The target is single-stranded DNA-binding protein from a Nitrospinota bacterium.

Target sequence: MAQMNSVYLRGNMTRDPEKRFLPSGNSVVSFGFAVNRRYRSGDEWKEDTCFVDVVVYGRQGDWVMEQTSKGSPLVVEGRLSYRAWEAQDGSRRSKHEVVANNVHFLSTRAEMTGGGGARSTESYTPPAQDSPMTDDDIPF

Starting binder: GPSPKERAEGYRIFLNALDAVLEDLVYFDDNRDELSAEELAALIEKFRAAGKLMLAYAKRYPDDKGARALVIFAYRKYKRMQQ

Predicted starting complex, target first:
Amino acid sequence: MAQMNSVYLRGNMTRDPEKRFLPSGNSVVSFGFAVNRRYRSGDEWKEDTCFVDVVVYGRQGDWVMEQTSKGSPLVVEGRLSYRAWEAQDGSRRSKHEVVANNVHFLSTRAEMTGGGGARSTESYTPPAQDSPMTDDDIPF
Amino acid sequence: GPSPKERAEGYRIFLNALDAVLEDLVYFDDNRDELSAEELAALIEKFRAAGKLMLAYAKRYPDDKGARALVIFAYRKYKRMQQ
């Protein structure tokens, strides 16, 4: 029986994305990701930051390599993944990471102040969905 | 044209609506098999309202291609919630 595992994050990349190839020949793109929150503790506002690695497979990973860098603001939709392995020194290692189903690019502050980025910020979306939407025809 | 302060305020409203959409998606994903018809209808309407705020920003600032992509993302999720 399949279980529920869904993660949505809005944050910023902590480093430039890196591409690598798996033994299968398939590519994977990875980057660090920081998600800030503010919360109230007594009469004070406090902040903390969640750091997590994100991995993106396939063509969407290629978009990430082309369109993003350290500091890029993103929305990540995916699942939480656990990996464990044995390091060369014999020690057991593990980490959690987010495997992205979709990555969405947000405008940077430079773009908001009229710096004029020419690059597309569209997210990768599978073509299995219904008819294409036009700019003015999104009927909520 | 619109002042930088006016555009920044519009973007803040867009980001708040986006966060509301993402929270609703987590809630839907976590509870979809347990929601009553009444609860689901209320969630869909809440989602729709936030999506319309996102759309208003994207129509006002069509040069923000990222915002438009996120409106399309939200709309596709909205359609799925109605299935």

Every structure and binding effect described here is a model's prediction, and none is an experimental finding.

Problem: Consider Phe14Tyr with Leu25Arg, both in the binder's first helix. Phe14 grazes the target's Leu106, and Leu25 rests on the target's Tyr8. Do they raise, lower or preserve predicted binding?

Solution: They lower it sharply, and the starting design remains the current lead. The model finds no reliable placement for the variant. A charged arginine may suit the face of Tyr8 less well than leucine, but this step cannot separate the two changes.

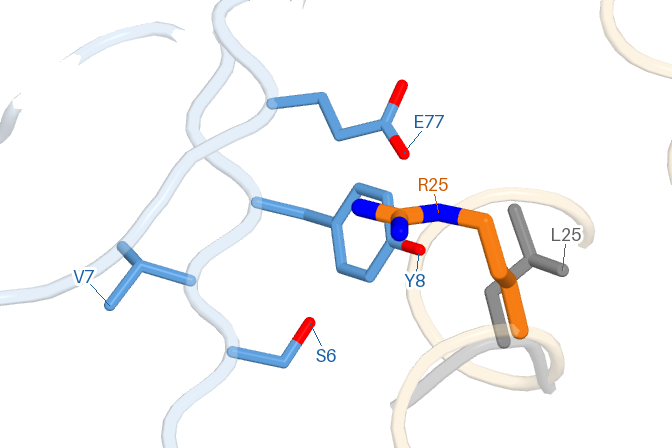
Leu25Arg on the starting pose near the target's Ser6, Tyr8 and Glu77, with the old side chain gray, the new one orange and target residues blue. Only one of the repeated predictions is pictured each time, with dashes for its possible hydrogen bonds; the text goes by what most predictions agree on, which may be fewer bonds.

Problem: Ala69, in the binder's third helix, just reaches the target's Ser123. Is Ala69Asn a predicted improvement over the current lead?

Solution: Yes, and it becomes the current lead. Asn69 packs against Ser123, and the binder's Leu55 gains contact with the target's Asp135. A longer, polar side chain probably fills the gap to this polar stretch better than a methyl group.

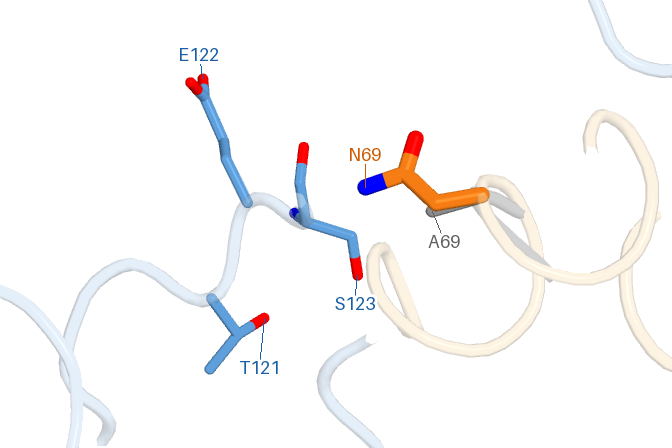
Ala69Asn beside the target's Thr121, Glu122 and Ser123.

Problem: Phe14 skims the target's Leu106, while Asp64, in the loop before the binder's third helix, hydrogen-bonds to the target's Ser107. In which direction does predicted binding move with Phe14Leu and Asp64Asn?

Solution: Downward, so both are dropped. Leu14 keeps no steady contact, and Asn64 lies against the target's Thr108 instead of bonding to Ser107. The binder's Tyr11 also loses its hydrogen bond to the Ser107 backbone, though its Arg7 gains a salt bridge to the target's Glu111. Losing both bonds to Ser107 is a plausible cause, but Phe14Leu may contribute.

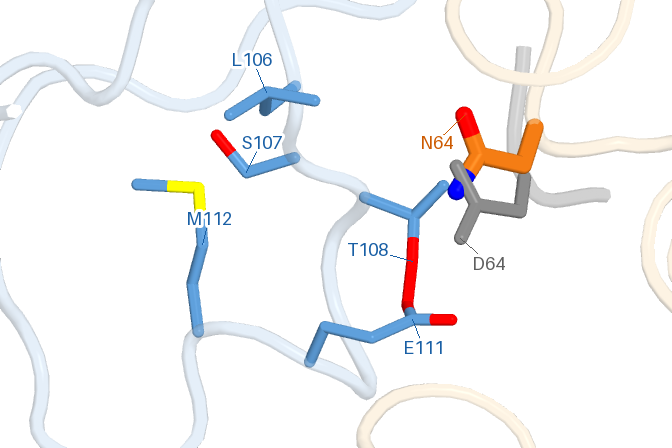
Asp64Asn near the target's Leu106, Ser107 and Thr108.

Problem: Arg48, in the binder's second helix, packs against the target's last residue, Phe140, and hydrogen-bonds to its backbone. Asp64 bonds to the target's Ser107. Would Arg48Ile with Asp64Tyr help or hurt the modelled interaction?

Solution: Hurt, badly, and the lead stands. The binder shifts, with Ile48 against the target's Pro139 and Phe140, and Tyr64 against its Pro73 and Leu106. Both original hydrogen bonds go, as do the binder's Tyr11 and Asp29 bonds to the target's Ser107 and Ser6. The new nonpolar contacts apparently cannot replace polar ones that hold the binder in register.

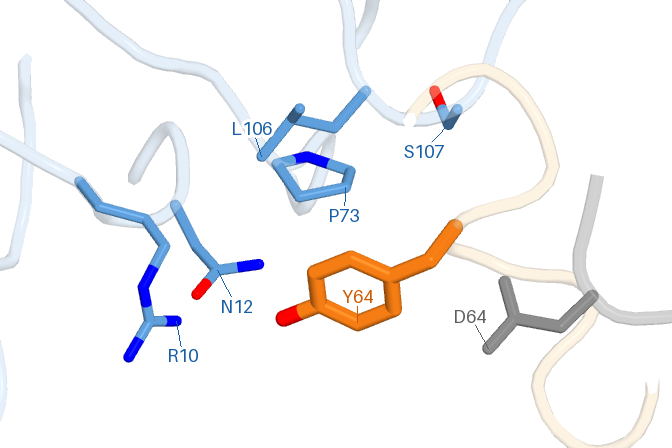
Asp64Tyr, with the old binder laid onto the new pose, near the target's Pro73, Leu106 and Ser107.

Problem: Consider Leu25Arg, Lys52Glu and Tyr75Arg. Leu25 lies on the target's Tyr8. Lys52, in the second helix, touches the target's Phe140, and Tyr75, in the third, contacts its Met133, Ile138, Pro139 and Phe140. Is predicted binding raised, lowered or preserved?

Solution: Greatly lowered, with no dependable pose, and none is kept. Arg75 replaces a ring with a charge among nonpolar residues, and Glu52 may repel the target's acidic tail. Leu25Arg has now appeared in two poor variants, though never alone.

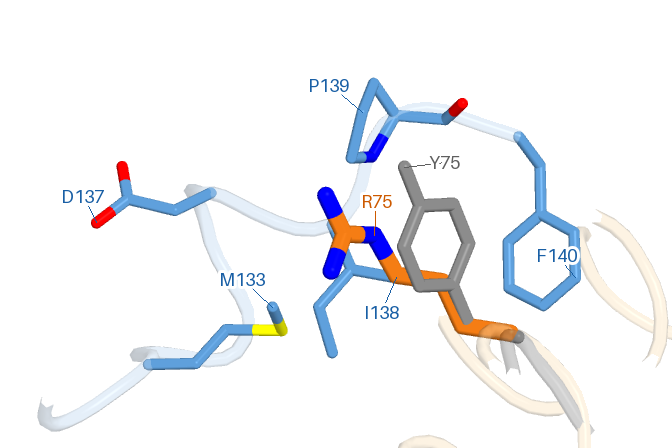
Tyr75Arg on the lead's pose beside the target's Met133, Ile138, Pro139 and Phe140.

Problem: In the binder's third helix, Lys65 brushes the target's Thr121 and Tyr78 packs against its Phe140. Does Lys65Asn with Tyr78Phe improve on the current lead in the prediction?

Solution: No, it is on par, and the lead is unchanged. Asn65 only skims the target's Thr121 to Ser123, while Phe78 keeps the Phe140 contact. The ring at position 78 seems to matter more than its hydroxyl.

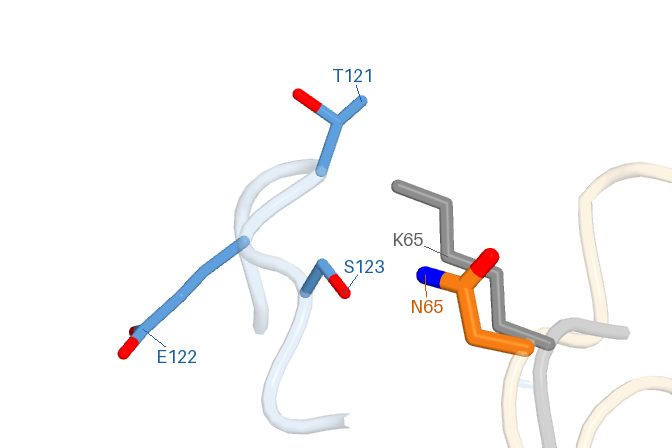
Lys65Asn near the target's Thr121, Glu122 and Ser123.

Problem: Leu22, in the binder's first helix, sits against Tyr8 and Val75 on the target's strands. Which way does Leu22Trp move predicted binding?

Solution: Steeply downward, so leucine stays. The model cannot settle on a pose. This change comes alone, so the loss belongs to position 22, where the large, rigid indole probably cannot fit the space that leucine fills.

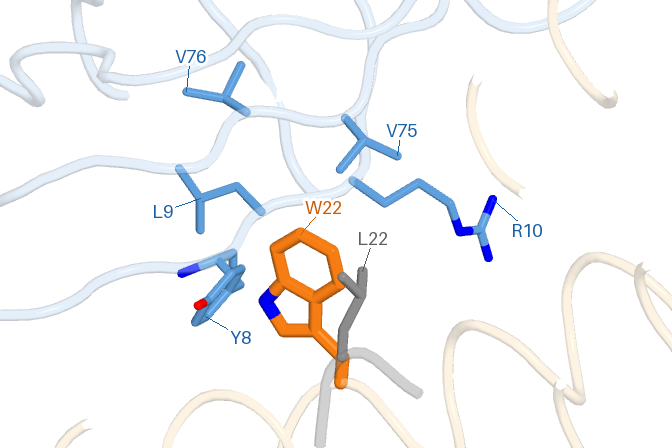
Leu22Trp on the lead's pose near the target's Tyr8, Arg10 and Val75.

Problem: The binder's Val26 touches the target's Tyr8, its Leu70 packs against the target's Val75, His104 and Leu106, and its Lys77 forms a salt bridge with the target's Glu77. Would Val26Tyr, Leu70Phe and Lys77Phe help or hurt predicted binding?

Solution: Hurt, severely, and all three are discarded. No trustworthy pose emerges. Three new rings may crowd the target's strands, and phenylalanine cannot pair with Glu77, but the share of each change is unknown.

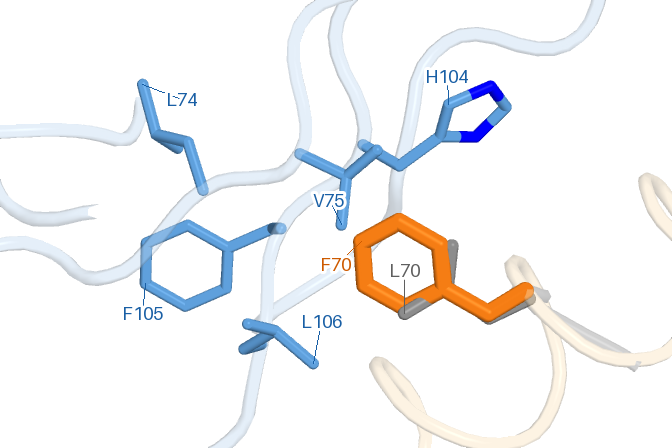
Leu70Phe on the lead's pose beside the target's Val75, His104 and Leu106.

Problem: Consider Tyr57Asp and Ala58Ile in the binder's second helix. Tyr57 has only marginal contact with the target's Met112, as Ala58 does with its Asp135. Do they raise, lower or preserve computed binding?

Solution: They lower it a great deal, leaving no credible pose, and the lead holds. Such faint contacts do not explain the loss. Perhaps the changes disturb the packing of the binder's own helices.

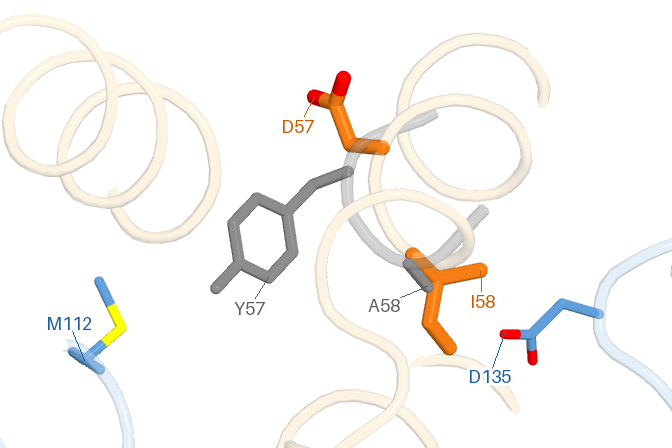
Tyr57Asp and Ala58Ile on the lead's pose, with the target's Met112 and Asp135.

Problem: The binder's Asp29 hydrogen-bonds to the target's Ser6 and Tyr8, its loop residue Leu35 has no steady target contact, and its Phe73 rests on the target's His104. Are Asp29Ser, Leu35Ile and Phe73Met together a predicted improvement?

Solution: No, the result is about level, and they are not adopted. Ser29 only brushes the target's Met4 and Ser6, Ile35 stays out of contact, and Met73 still covers His104. The Asp29 bonds appear dispensable here, and a flexible nonpolar chain seems able to stand in for the ring at 73.

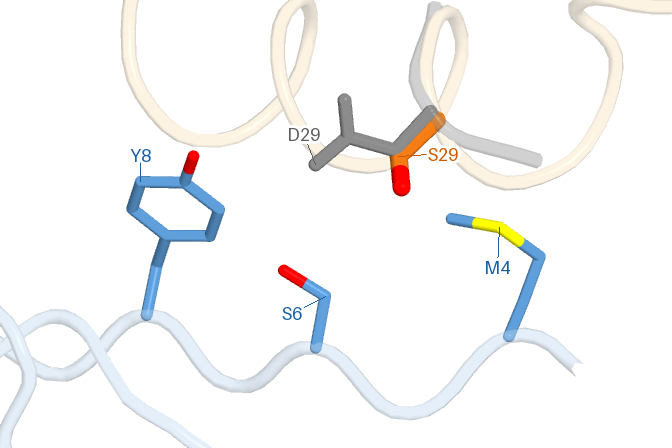
Asp29Ser near the target's Met4, Ser6 and Tyr8.

Problem: Leu55, in the binder's second helix, packs against the target's Asp135, Ile138 and Phe140. Leu70 meets the target's Val75, His104 and Leu106. What is the direction of predicted binding with Leu55Ile and Leu70Phe?

Solution: Downward, so both leucines stay. Ile55 loses Asp135, Phe70 loses Leu106, and the binder's Lys59 and Arg68 stop packing against the target's Asp136 and Asp135. Both replacements are nonpolar, so shape is the likelier problem, though either could be responsible.

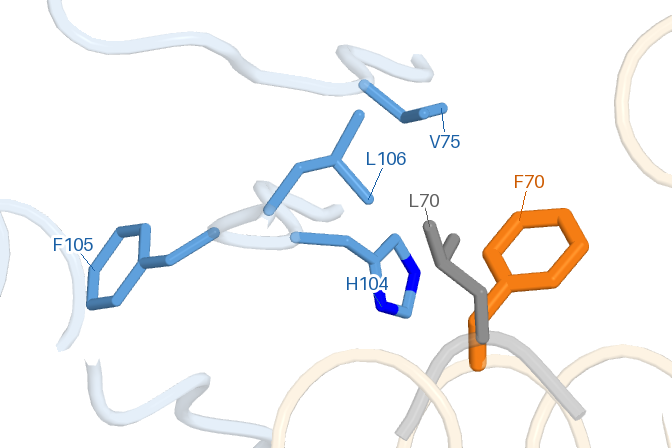
Leu70Phe among the target's Val75, His104, Phe105 and Leu106.

Problem: Asp30, late in the binder's first helix, grazes the target's Met4. Gly66, early in the third, is just within reach of the target's Phe105 and Thr121. Would Asp30Phe with Gly66Asn help or hurt the modelled interaction?

Solution: Help, and this variant becomes the current lead. Asn66 packs against the target's Phe105 and Leu106 and hydrogen-bonds to its Ser107, while Phe30 only brushes its Ser6. The binder's Leu70 loses contact with the target's Val75. Filling the space beside glycine looks like the main gain, but neither change is tested alone.

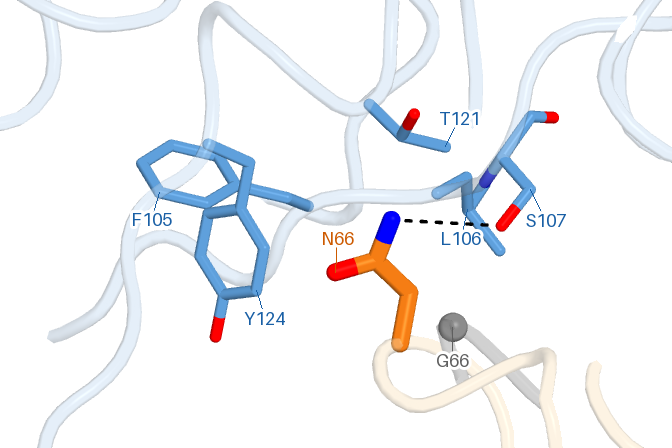
Gly66Asn beside the target's Phe105, Leu106 and Ser107.

Problem: Consider Arg12Gln in the binder's first helix, where Arg12 makes no lasting target contact. Does it raise, lower or preserve predicted binding?

Solution: It preserves it, and the lead keeps arginine. Gln12 is also out of contact, which is presumably why losing the charge matters little.

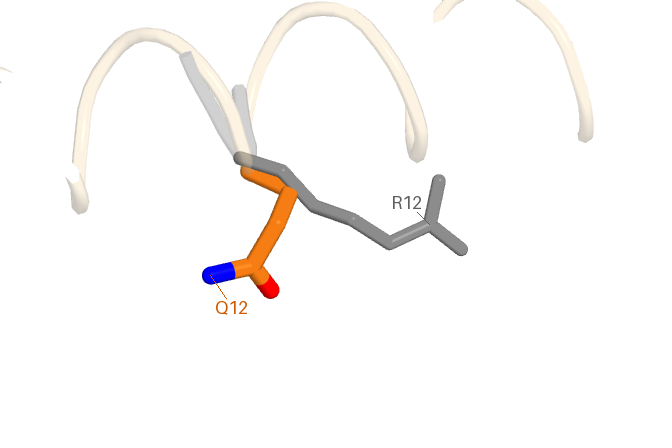
Arg12Gln, with no target residue close enough to draw.

Problem: Arg32, in the loop after the binder's first helix, has no consistent target contact. Is Arg32Ala predicted to improve on the current lead?

Solution: No, they are about equal, and the lead stays. Ala32 is likewise clear of the target. Elsewhere, the binder's Ile72 replaces its Arg68 in packing against the target's Met133, which may simply reflect a mobile tail.

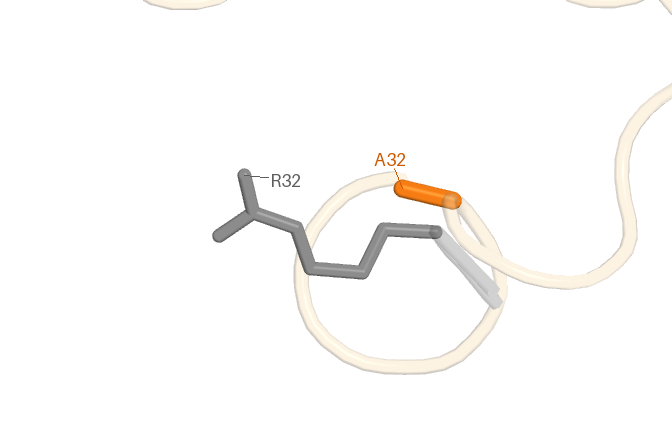
Arg32Ala, with no target residue in drawing range.

Problem: The binder's Val26 packs against the target's Tyr8, Glu38 in its second helix has no steady contact, and its Tyr78 lies on the target's Phe140. Where does predicted binding go with Val26Thr, Glu38Gly and Tyr78Trp?

Solution: Upward, and all three enter the current lead. Thr26 only skims Tyr8, Gly38 remains out of contact, and Trp78 packs against Phe140. The binder's Leu18 and Leu70 both gain contact with the target's Val75. A broader ring may cover Phe140 better, or the first helix may sit more snugly, but no single change can be credited.

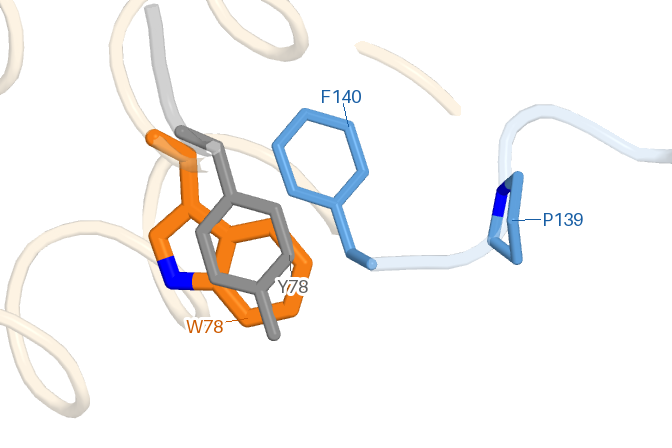
Tyr78Trp beside the target's Pro139 and Phe140.

Problem: Leu22 rests on the target's Tyr8 and Val75, and Arg68, in the binder's third helix, hydrogen-bonds to the backbone of the target's Met133. Would Leu22Tyr with Arg68Lys help or hurt predicted binding?

Solution: Hurt, by a wide margin, and neither is kept. Tyr22 keeps the same partners, and Lys68 trades the backbone bond for a salt bridge to the target's Asp135. However, the binder's Leu18 loses the target's Val75, and its Lys77 loses the bridge to Glu77. As with tryptophan, a ring at 22 may prop the binder away from the strands, though Arg68Lys could share the blame.

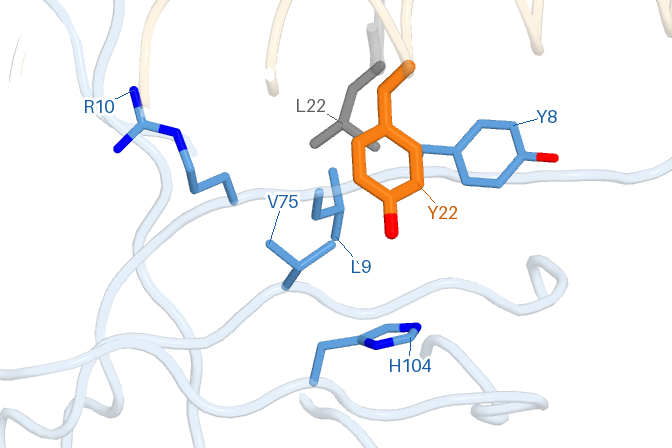
Leu22Tyr near the target's Tyr8, Arg10 and Val75.

The best design carries Val26Thr, Asp30Phe, Glu38Gly, Gly66Asn, Ala69Asn and Tyr78Trp. It is predicted to bind far better than the start, with a confidently modelled interface.

Final binder: GPSPKERAEGYRIFLNALDAVLEDLTYFDFNRDELSAGELAALIEKFRAAGKLMLAYAKRYPDDKNARNLVIFAYRKWKRMQQ

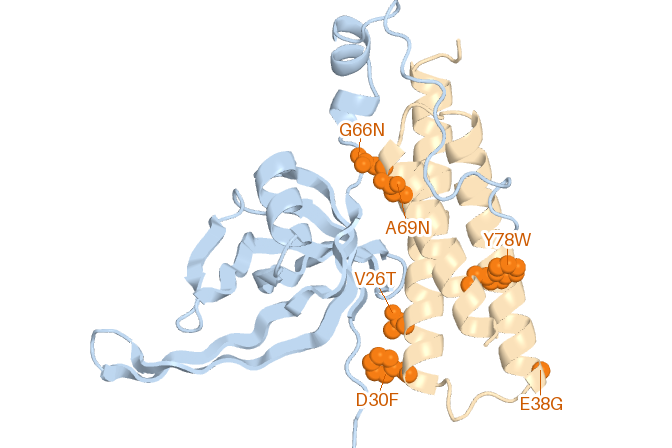
The final complex, with the target pale blue, the binder pale orange and the changed side chains as orange spheres.

Against the target's strands and adjoining loop, around Tyr8, Val75, His104 and Leu106, the predictions favor leucines at binder positions 15, 18, 22, 25 and 70, with phenylalanine or methionine at 73. Around them, the binder's Asp19 and Lys77 pair with the target's Arg10 and Glu77, and its Tyr11 and Asp64 bond to Ser107. Asparagines at binder positions 66 and 69 both arrive with predicted gains, although only the latter is tested alone.

For the target's tail, ending in Ile138, Pro139 and Phe140, the predictions favor a nonpolar and aromatic cradle made of the binder's Leu55, Val71, Tyr75 and Trp78. The binder's Lys52 lies alongside, and its Arg48 and Arg68 hold the tail's backbone.

The clearest thing to avoid is a bulky ring at binder position 22. With less certainty, since the changes come in groups, the predictions also disfavor phenylalanine at 70, charge at 25 or 75, giving up Asp64, and replacing Tyr57 and Ala58 together.